Student: The target is acetylglutamate kinase from Eubacteriales, possibly just one domain of it, and the binder is a 91-residue minibinder.

Target: MNGMNCKFTERQVKLNNLMRLLWTEHVVWTRFFLISTAFELDDLDDVTNKLMENPTDFAYALSLFYCNQEAMRFEELLTEHIAIAGKLVNLLKRGDTKAADIQRERWYENADEIAVFLGEINPYWDSKAWQSMLYEHLELTEKEAVLILTGQYKEGIEQFDAVQDEALKMGDEMAYGIIKQFGV

Starting design: MLSEEQRRRLQAIFDKYNVLPEMQEKIRDLAERAGMSPADISALIAELQELIEENPGGLKASDPEAQQELFNDLIMFAQDLFLEMRAKRRQ

Predicted structure:
Amino acid sequence: MNGMNCKFTERQVKLNNLMRLLWTEHVVWTRFFLISTAFELDDLDDVTNKLMENPTDFAYALSLFYCNQEAMRFEELLTEHIAIAGKLVNLLKRGDTKAADIQRERWYENADEIAVFLGEINPYWDSKAWQSMLYEHLELTEKEAVLILTGQYKEGIEQFDAVQDEALKMGDEMAYGIIKQFGV
Amino acid sequence: MLSEEQRRRLQAIFDKYNVLPEMQEKIRDLAERAGMSPADISALIAELQELIEENPGGLKASDPEAQQELFNDLIMFAQDLFLEMRAKRRQ
Repeated sequence: MNGMNCKFTERQVKLNNLMRLLWTEHVVWTRFFLISTAFELDDLDDVTNKLMENPTDFAYALSLFYCNQEAMRFEELLTEHIAIAGKLVNLLKRGDTKAADIQRERWYENADEIAVFLGEINPYWDSKAWQSMLYEHLELTEKEAVLILTGQYKEGIEQFDAVQDEALKMGDEMAYGIIKQFGV
Repeated sequence: MLSEEQRRRLQAIFDKYNVLPEMQEKIRDLAERAGMSPADISALIAELQELIEENPGGLKASDPEAQQELFNDLIMFAQDLFLEMRAKRRQ
């Protein structure tokens, strides 16, 4: 936010709110998924279905500014991101650390693909900056999952504060790049 | 498909920029036909952009800044529709 005017337009605030909402929902519904997985709750399928609406919601938001191909590519990448996380968490729950390591490697490869893609479609979205934010998001999310899976529930709640803060940062950066690219 | 309130908000945008009646009808027709998918929204935005750039019955004043401001207000209207659609689904 360095160099920005301290006064934001109504349009800019609305867009920033949308991006913060979508990234926050991303991490909130991921936490519900982690809990339902760890405790084998009967709502797991319904929670999963709700979480999988998130990539489509992001595609809808990007469609306001980008072509359908670009919006759909982000939807595809984010859907895969969530699917890999789900596999990783289940493998961690079962104690299959070798299979978990394979999925974690794929998860970080997917994060690289997202970071590269975002840098390709918006000159104000730096690929290395996005990679750094996404790696932090992955690290924080896995730590949250492990704390829940190992019964460290208070620590898991405290960990979610960091997860949510990173989500808000990604929301702000996504909104900023769109504002700059399209003159919002 | 637009509610009465949504139609009033769209009309307020038309009034703000003195959008000519022929263009109002074309934009309104696009908004009423728009589907609910990301692809439908991308198509709507692309058609809207072409309509504003090429329609001789467009804005009363052919001011590029006014055209851009109209376009931005219509994009934010589309964002509002998306969020209202989500809220309605949760009911």

How do they fit together?

Tutor: Every structure and outcome here comes from prediction, with nothing measured experimentally. The binder's helix 3 lays P38, I41, S42 and I45 along the target's stretch from A59 to N68. Helix 4 sets nonpolar side chains against target Y60, L64 and F65, and forms salt bridges with target R11, K14, E25 and D57. Each candidate is compared with the parent, the best design so far.

Student: What do Q79->S and L83->V do in helix 4?

Tutor: They give a predicted loss. Binder Q79 hydrogen-bonds to the backbone of target K14 and rests against L18 and L64, whereas serine only grazes those leucines. Position 83 has little contact either way. Shortening both may leave space unfilled, and the parent stays.

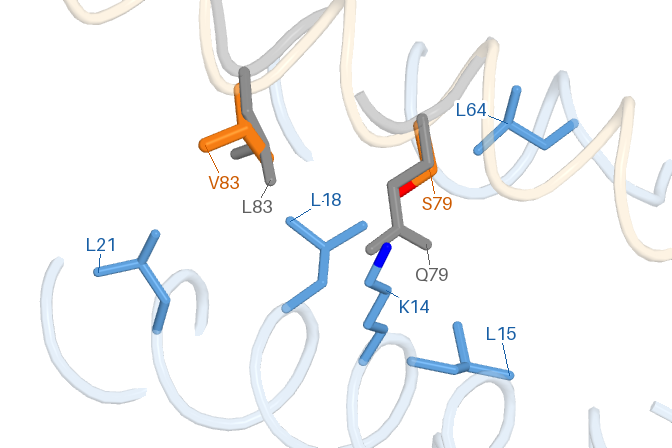
Q79->S and L83->V near target K14, L18 and L64, with old side chains gray, new ones orange and target residues blue. Dashes in these pictures mark polar contacts in a single prediction; only those that persist from model to model count as bonds in the text.

Student: And F82->L, further along that helix?

Tutor: Predicted binding is reduced. The binder's phenylalanine lies against target D57 and Y60, while leucine keeps only Y60. Helix 3 also loses contacts with target Y60 and S63. Leucine seems too small for this site.

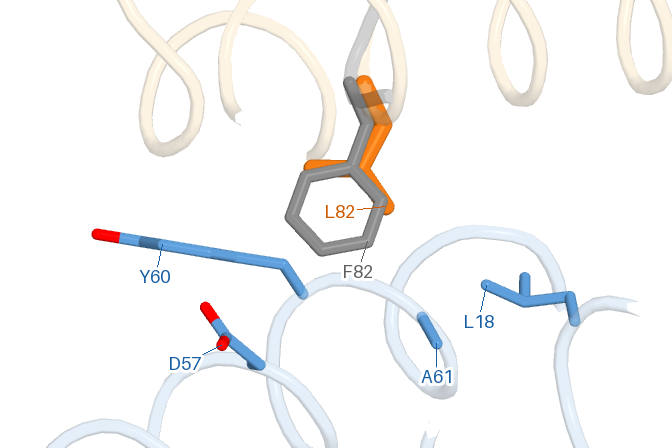
F82->L beside target D57 and Y60.

Student: What about F82->Y with L83->R?

Tutor: The pair is predicted to be harmful. Tyrosine keeps target Y60 and hydrogen-bonds to D57, but binder R86 loses its own salt bridge to D57, and R83 only skims target L18 and L21. The hydroxyl may compete with R86, though either mutation could be responsible.

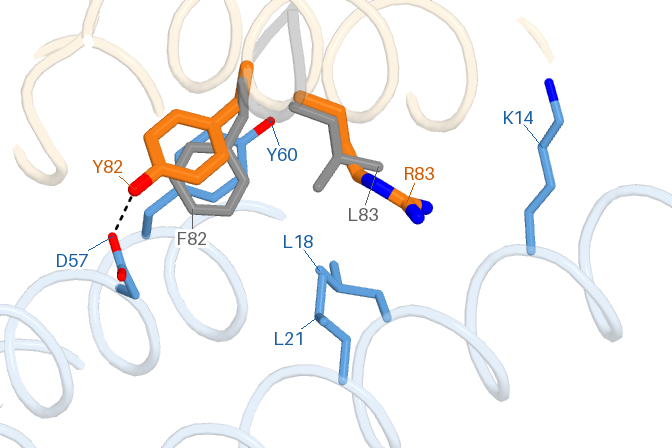
F82->Y and L83->R near target L18, L21, D57 and Y60.

Student: How does M76->L fare?

Tutor: Predicted binding is unchanged, so methionine stays. Leucine still leans on target R11 and adds K14, apparently an even trade between similarly sized nonpolar residues. The backbone hydrogen bond from binder E69 to target R11 disappears without evident cost.

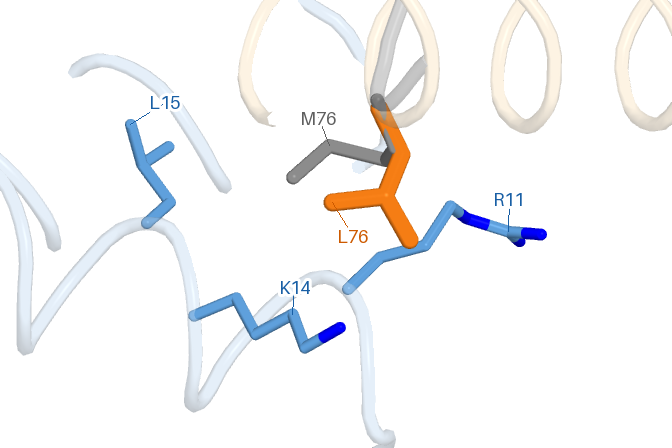
M76->L beside target R11, K14 and L15.

Student: Suppose we combine F82->M and M85->L.

Tutor: That is predicted to destabilize the complex. Binder M82 reaches target L18 and Y60 but leaves D57, and L85 gives up the contact that M85 makes with Y60. Thinner cover around that tyrosine is a plausible cause, but the two effects cannot be separated.

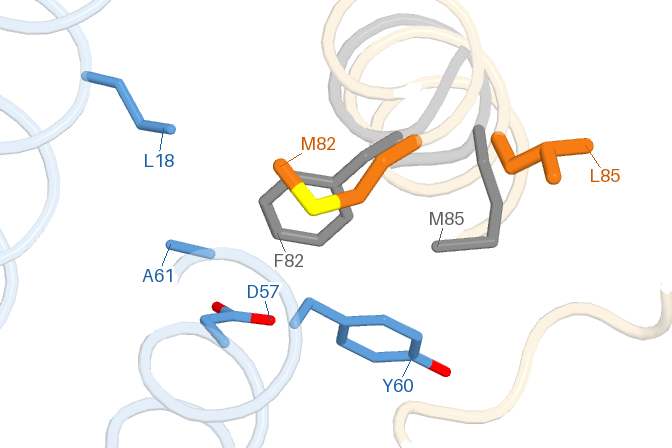
F82->M and M85->L near target L18, D57 and Y60.

Student: What happens with L83->T and R90->M?

Tutor: They are predicted to be harmless, with no gain to carry forward. Threonine drops the faint contacts of binder L83 with target L18 and L21, and methionine, like R90, merely brushes target K50. Both positions look peripheral.

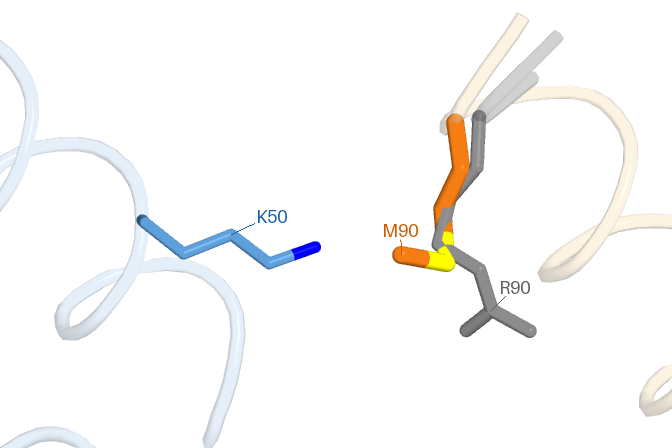
R90->M near target K50.

Student: Over in helix 3, what does S42->P do?

Tutor: It brings a large predicted loss. Binder S42 hydrogen-bonds to target S63 and to the backbone of Y66 and N68. Proline only rests against S63, the binder shifts, and its P38 and I41 lose contacts too. Proline has no hydroxyl and tends to distort helices, and both probably matter.

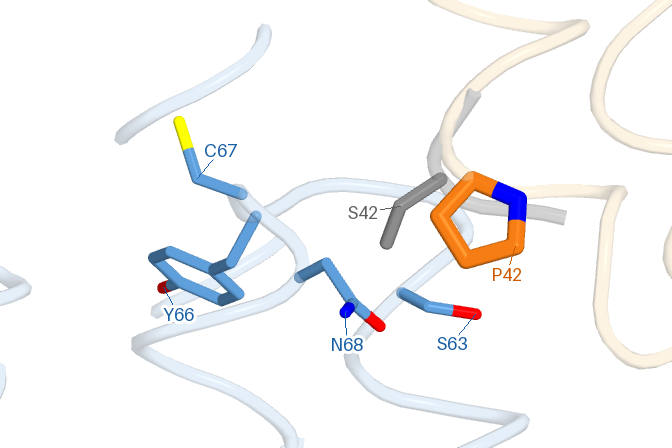
S42->P beside target S63, Y66, C67 and N68.

Student: And Q79->E?

Tutor: Predicted binding is about the same, and the parent stands. Glutamate loses the hydrogen bond to the backbone of target K14 but still lies against K14, L18 and L64. Binder R89 meanwhile gains salt bridges to target E53 and D57. That hydrogen bond appears dispensable.

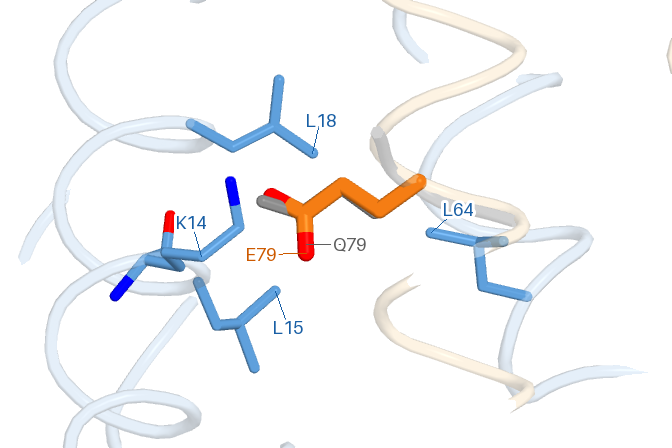
Q79->E among target K14, L18 and L64.

Student: How about S42->T with D80->L?

Tutor: Together they are predicted to be harmful. Threonine touches target C67 and N68 but makes none of serine's hydrogen bonds, perhaps because its extra methyl turns the hydroxyl away. Binder L80 replaces a salt bridge to target K14 with simple packing. Either change could account for the result.

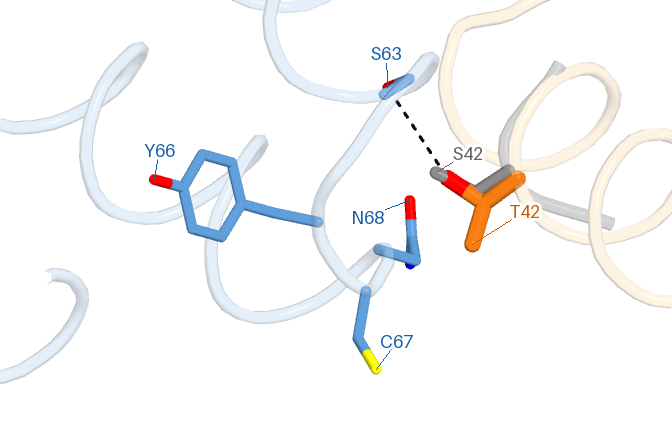
S42->T beside target S63, Y66, C67 and N68.

Student: What comes of R86->V?

Tutor: A predicted loss. Binder R86 forms salt bridges with target E25 and D57, while valine is short, uncharged and hardly reaches D57. Binder R89 and R90 take up those acids, yet apparently cannot replace an arginine placed to engage both.

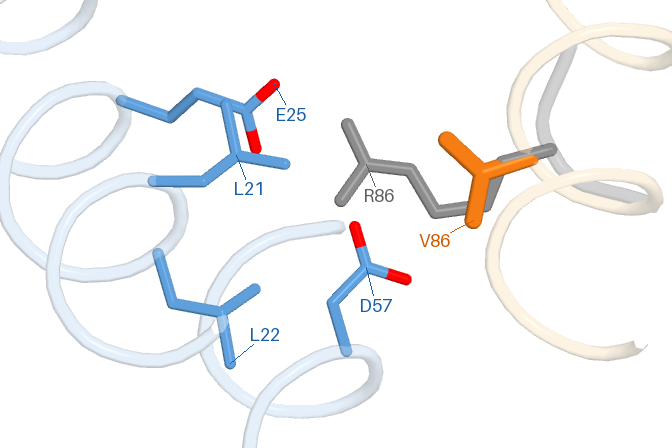
R86->V near target E25 and D57.

Student: What about N72->L with M76->F?

Tutor: This candidate shows a predicted gain and becomes the parent. Binder L72 gives up asparagine's hydrogen bond to the backbone of target G183, keeps R11 and adds V184. F76 extends beyond R11 to target K14, L15, F65 and V184. The pair probably fills a hydrophobic patch that includes the carbon stems of R11 and K14, though neither mutation can be credited alone.

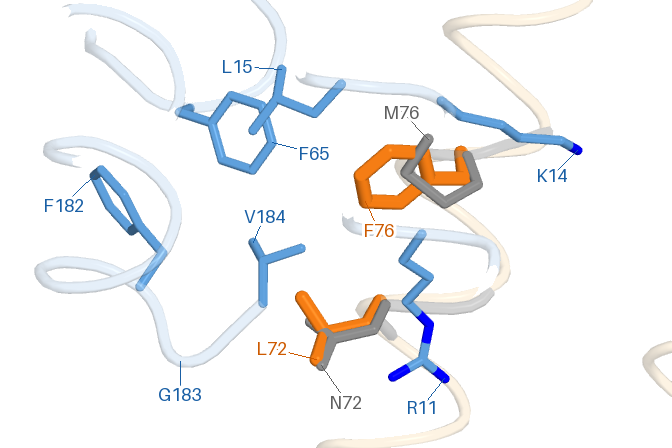
N72->L and M76->F among target R11, K14, L15, F65 and V184.

Student: Does Q91->R, at the binder's C terminus, matter?

Tutor: It is predicted to be neutral and is not kept. Neither side chain makes lasting contact with the target, so the added charge seems to have no partner.

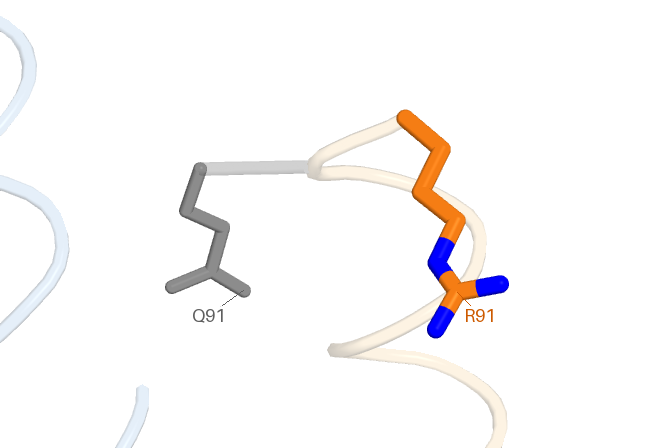
Q91->R with the old binder laid onto the new pose and no target residue close enough to draw.

Student: And Q79->A together with F82->W?

Tutor: Predicted binding is improved, and both mutations join the parent. Tryptophan keeps target D57 and Y60 and adds L18 and A61. Alanine retains only target L64, which binder I75 now meets too. The broad ring may take over the L18 contact that glutamine vacates. That could explain why a small residue 79 is acceptable here, unlike in the serine candidate, but neither mutation is isolated.

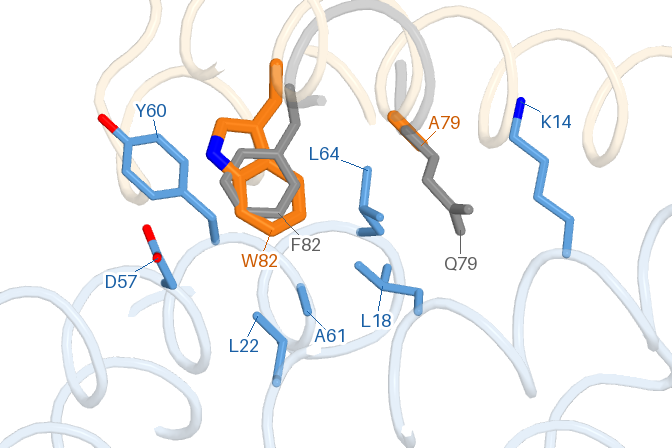
Q79->A and F82->W among target L18, D57, Y60, A61 and L64.

Student: What does A78->V do in the same helix?

Tutor: It is predicted to stabilize the complex, so it is carried forward. The binder's alanine scarcely reaches target L64, whereas valine sits against it. As this is the only mutation, the extra methyl groups closing a nonpolar gap are the likely reason.

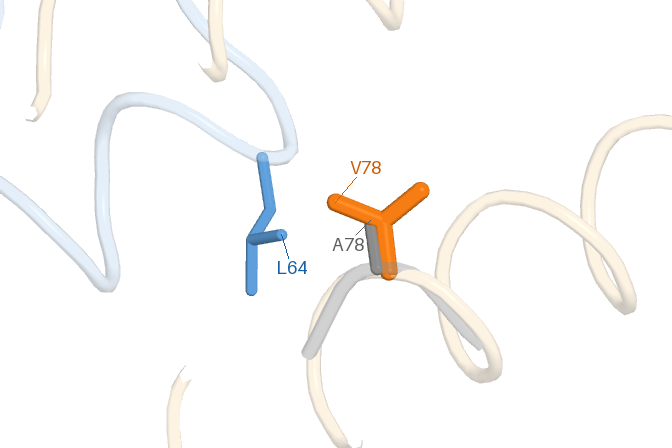
A78->V beside target L64.

Student: How do E69->W and W82->M fare?

Tutor: Predicted binding is sharply reduced. Binder W69 loses both the salt bridge and the backbone hydrogen bond to target R11. M82 keeps target Y60 and A61 and adds L64, but lets go of L18 and D57. Helix 4 loses contacts at two distant sites, and their shares of the damage are unknown.

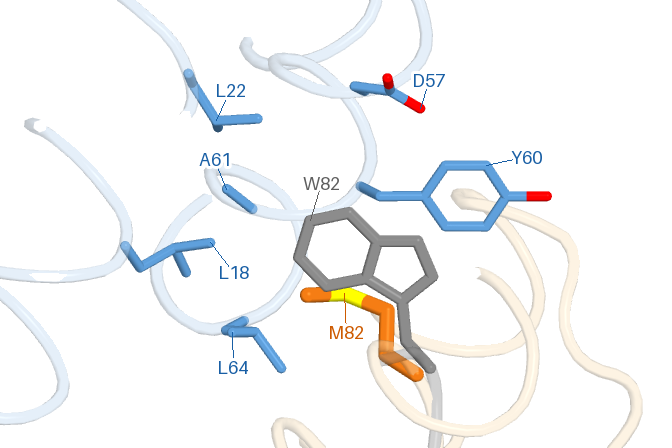
W82->M near target L18, D57, Y60, A61 and L64.

Student: And L72->M?

Tutor: There is no predicted change, so leucine remains. Methionine lies against the same target residues, R11 and V184, which suggests that either nonpolar shape suits this spot.

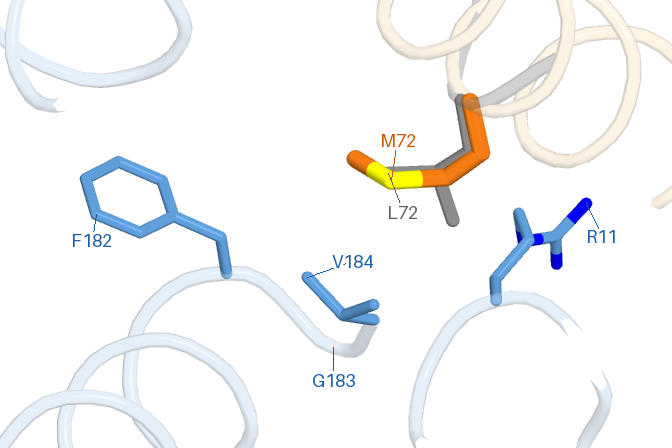
L72->M beside target R11 and V184.

Student: What about S37->V, in the loop before helix 3, with F76->Y?

Tutor: They give a predicted loss. Binder residue 37 only grazes target Y60 either way. Y76 gains a hydrogen bond to the backbone of target R11 but loses L15 and F65, so a hydroxyl may fit that hydrophobic patch poorly. Binder P38 and S42 also lose their hydrogen bonds to target S63, so the loop mutation may contribute.

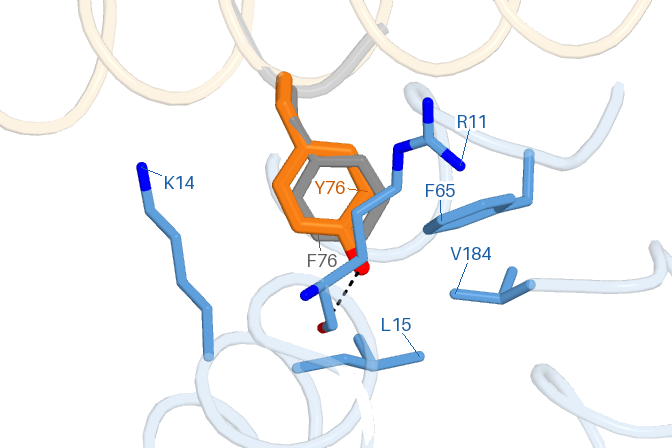
F76->Y among target R11, K14, L15, F65 and V184.

Student: What do P38->A and A39->S do in helix 3?

Tutor: They are predicted to destabilize the complex, and the parent is kept. Their own contacts do not explain it: binder A38 still meets target A59, Y60 and S63, and residue 39 stays at the fringe of N68. Elsewhere, binder M36 and M85 lose their contacts with target Y60, and S42 its hydrogen bond to the backbone of Y66. Proline's rigidity may help position the start of this helix.

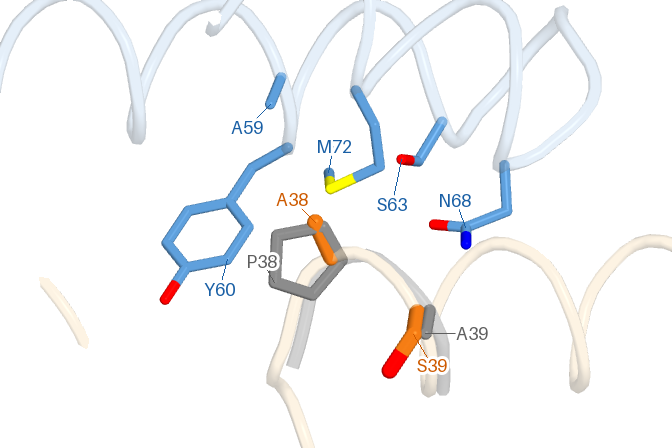
P38->A and A39->S near target A59, Y60, S63 and N68.

Student: Which design comes out best overall?

Tutor: The one carrying N72->L, M76->F, A78->V, Q79->A and F82->W, all in helix 4. It shows a large predicted gain over the start, and its interface is modelled with confidence.

Final design: MLSEEQRRRLQAIFDKYNVLPEMQEKIRDLAERAGMSPADISALIAELQELIEENPGGLKASDPEAQQELFLDLIFFVADLWLEMRAKRRQ

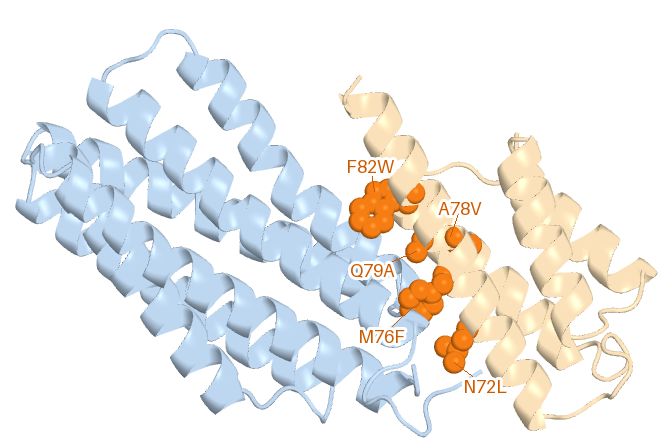
The whole final complex, with the target pale blue, the binder pale orange and side chains that differ from the start as orange spheres.

Student: So what does this target want from a binder?

Tutor: The predictions favor a well-filled nonpolar face on helix 4. That means leucine or methionine at binder position 72 against target V184, phenylalanine at 76 against L15 and F65, and valine at 78 against L64. Tryptophan at 82, paired with alanine at 79, spans target L18, D57, Y60 and A61. Of these gains, only valine's is shown on its own.

Around that face, they favor keeping complementary charges: binder R86 for target E25 and D57 and, less certainly, E69 and D73 for R11 and D80 for K14. In helix 3 they favor serine at 42, hydrogen-bonding to target S63 and the backbone of Y66, and probably proline at 38.

They argue against proline at 42, leucine at 82 and valine at 86. Methionine at 82, threonine at 42 and tyrosine at 76 or 82 also look risky, although each appears only alongside another mutation. The changes tried at binder positions 83, 90 and 91 offer no predicted benefit.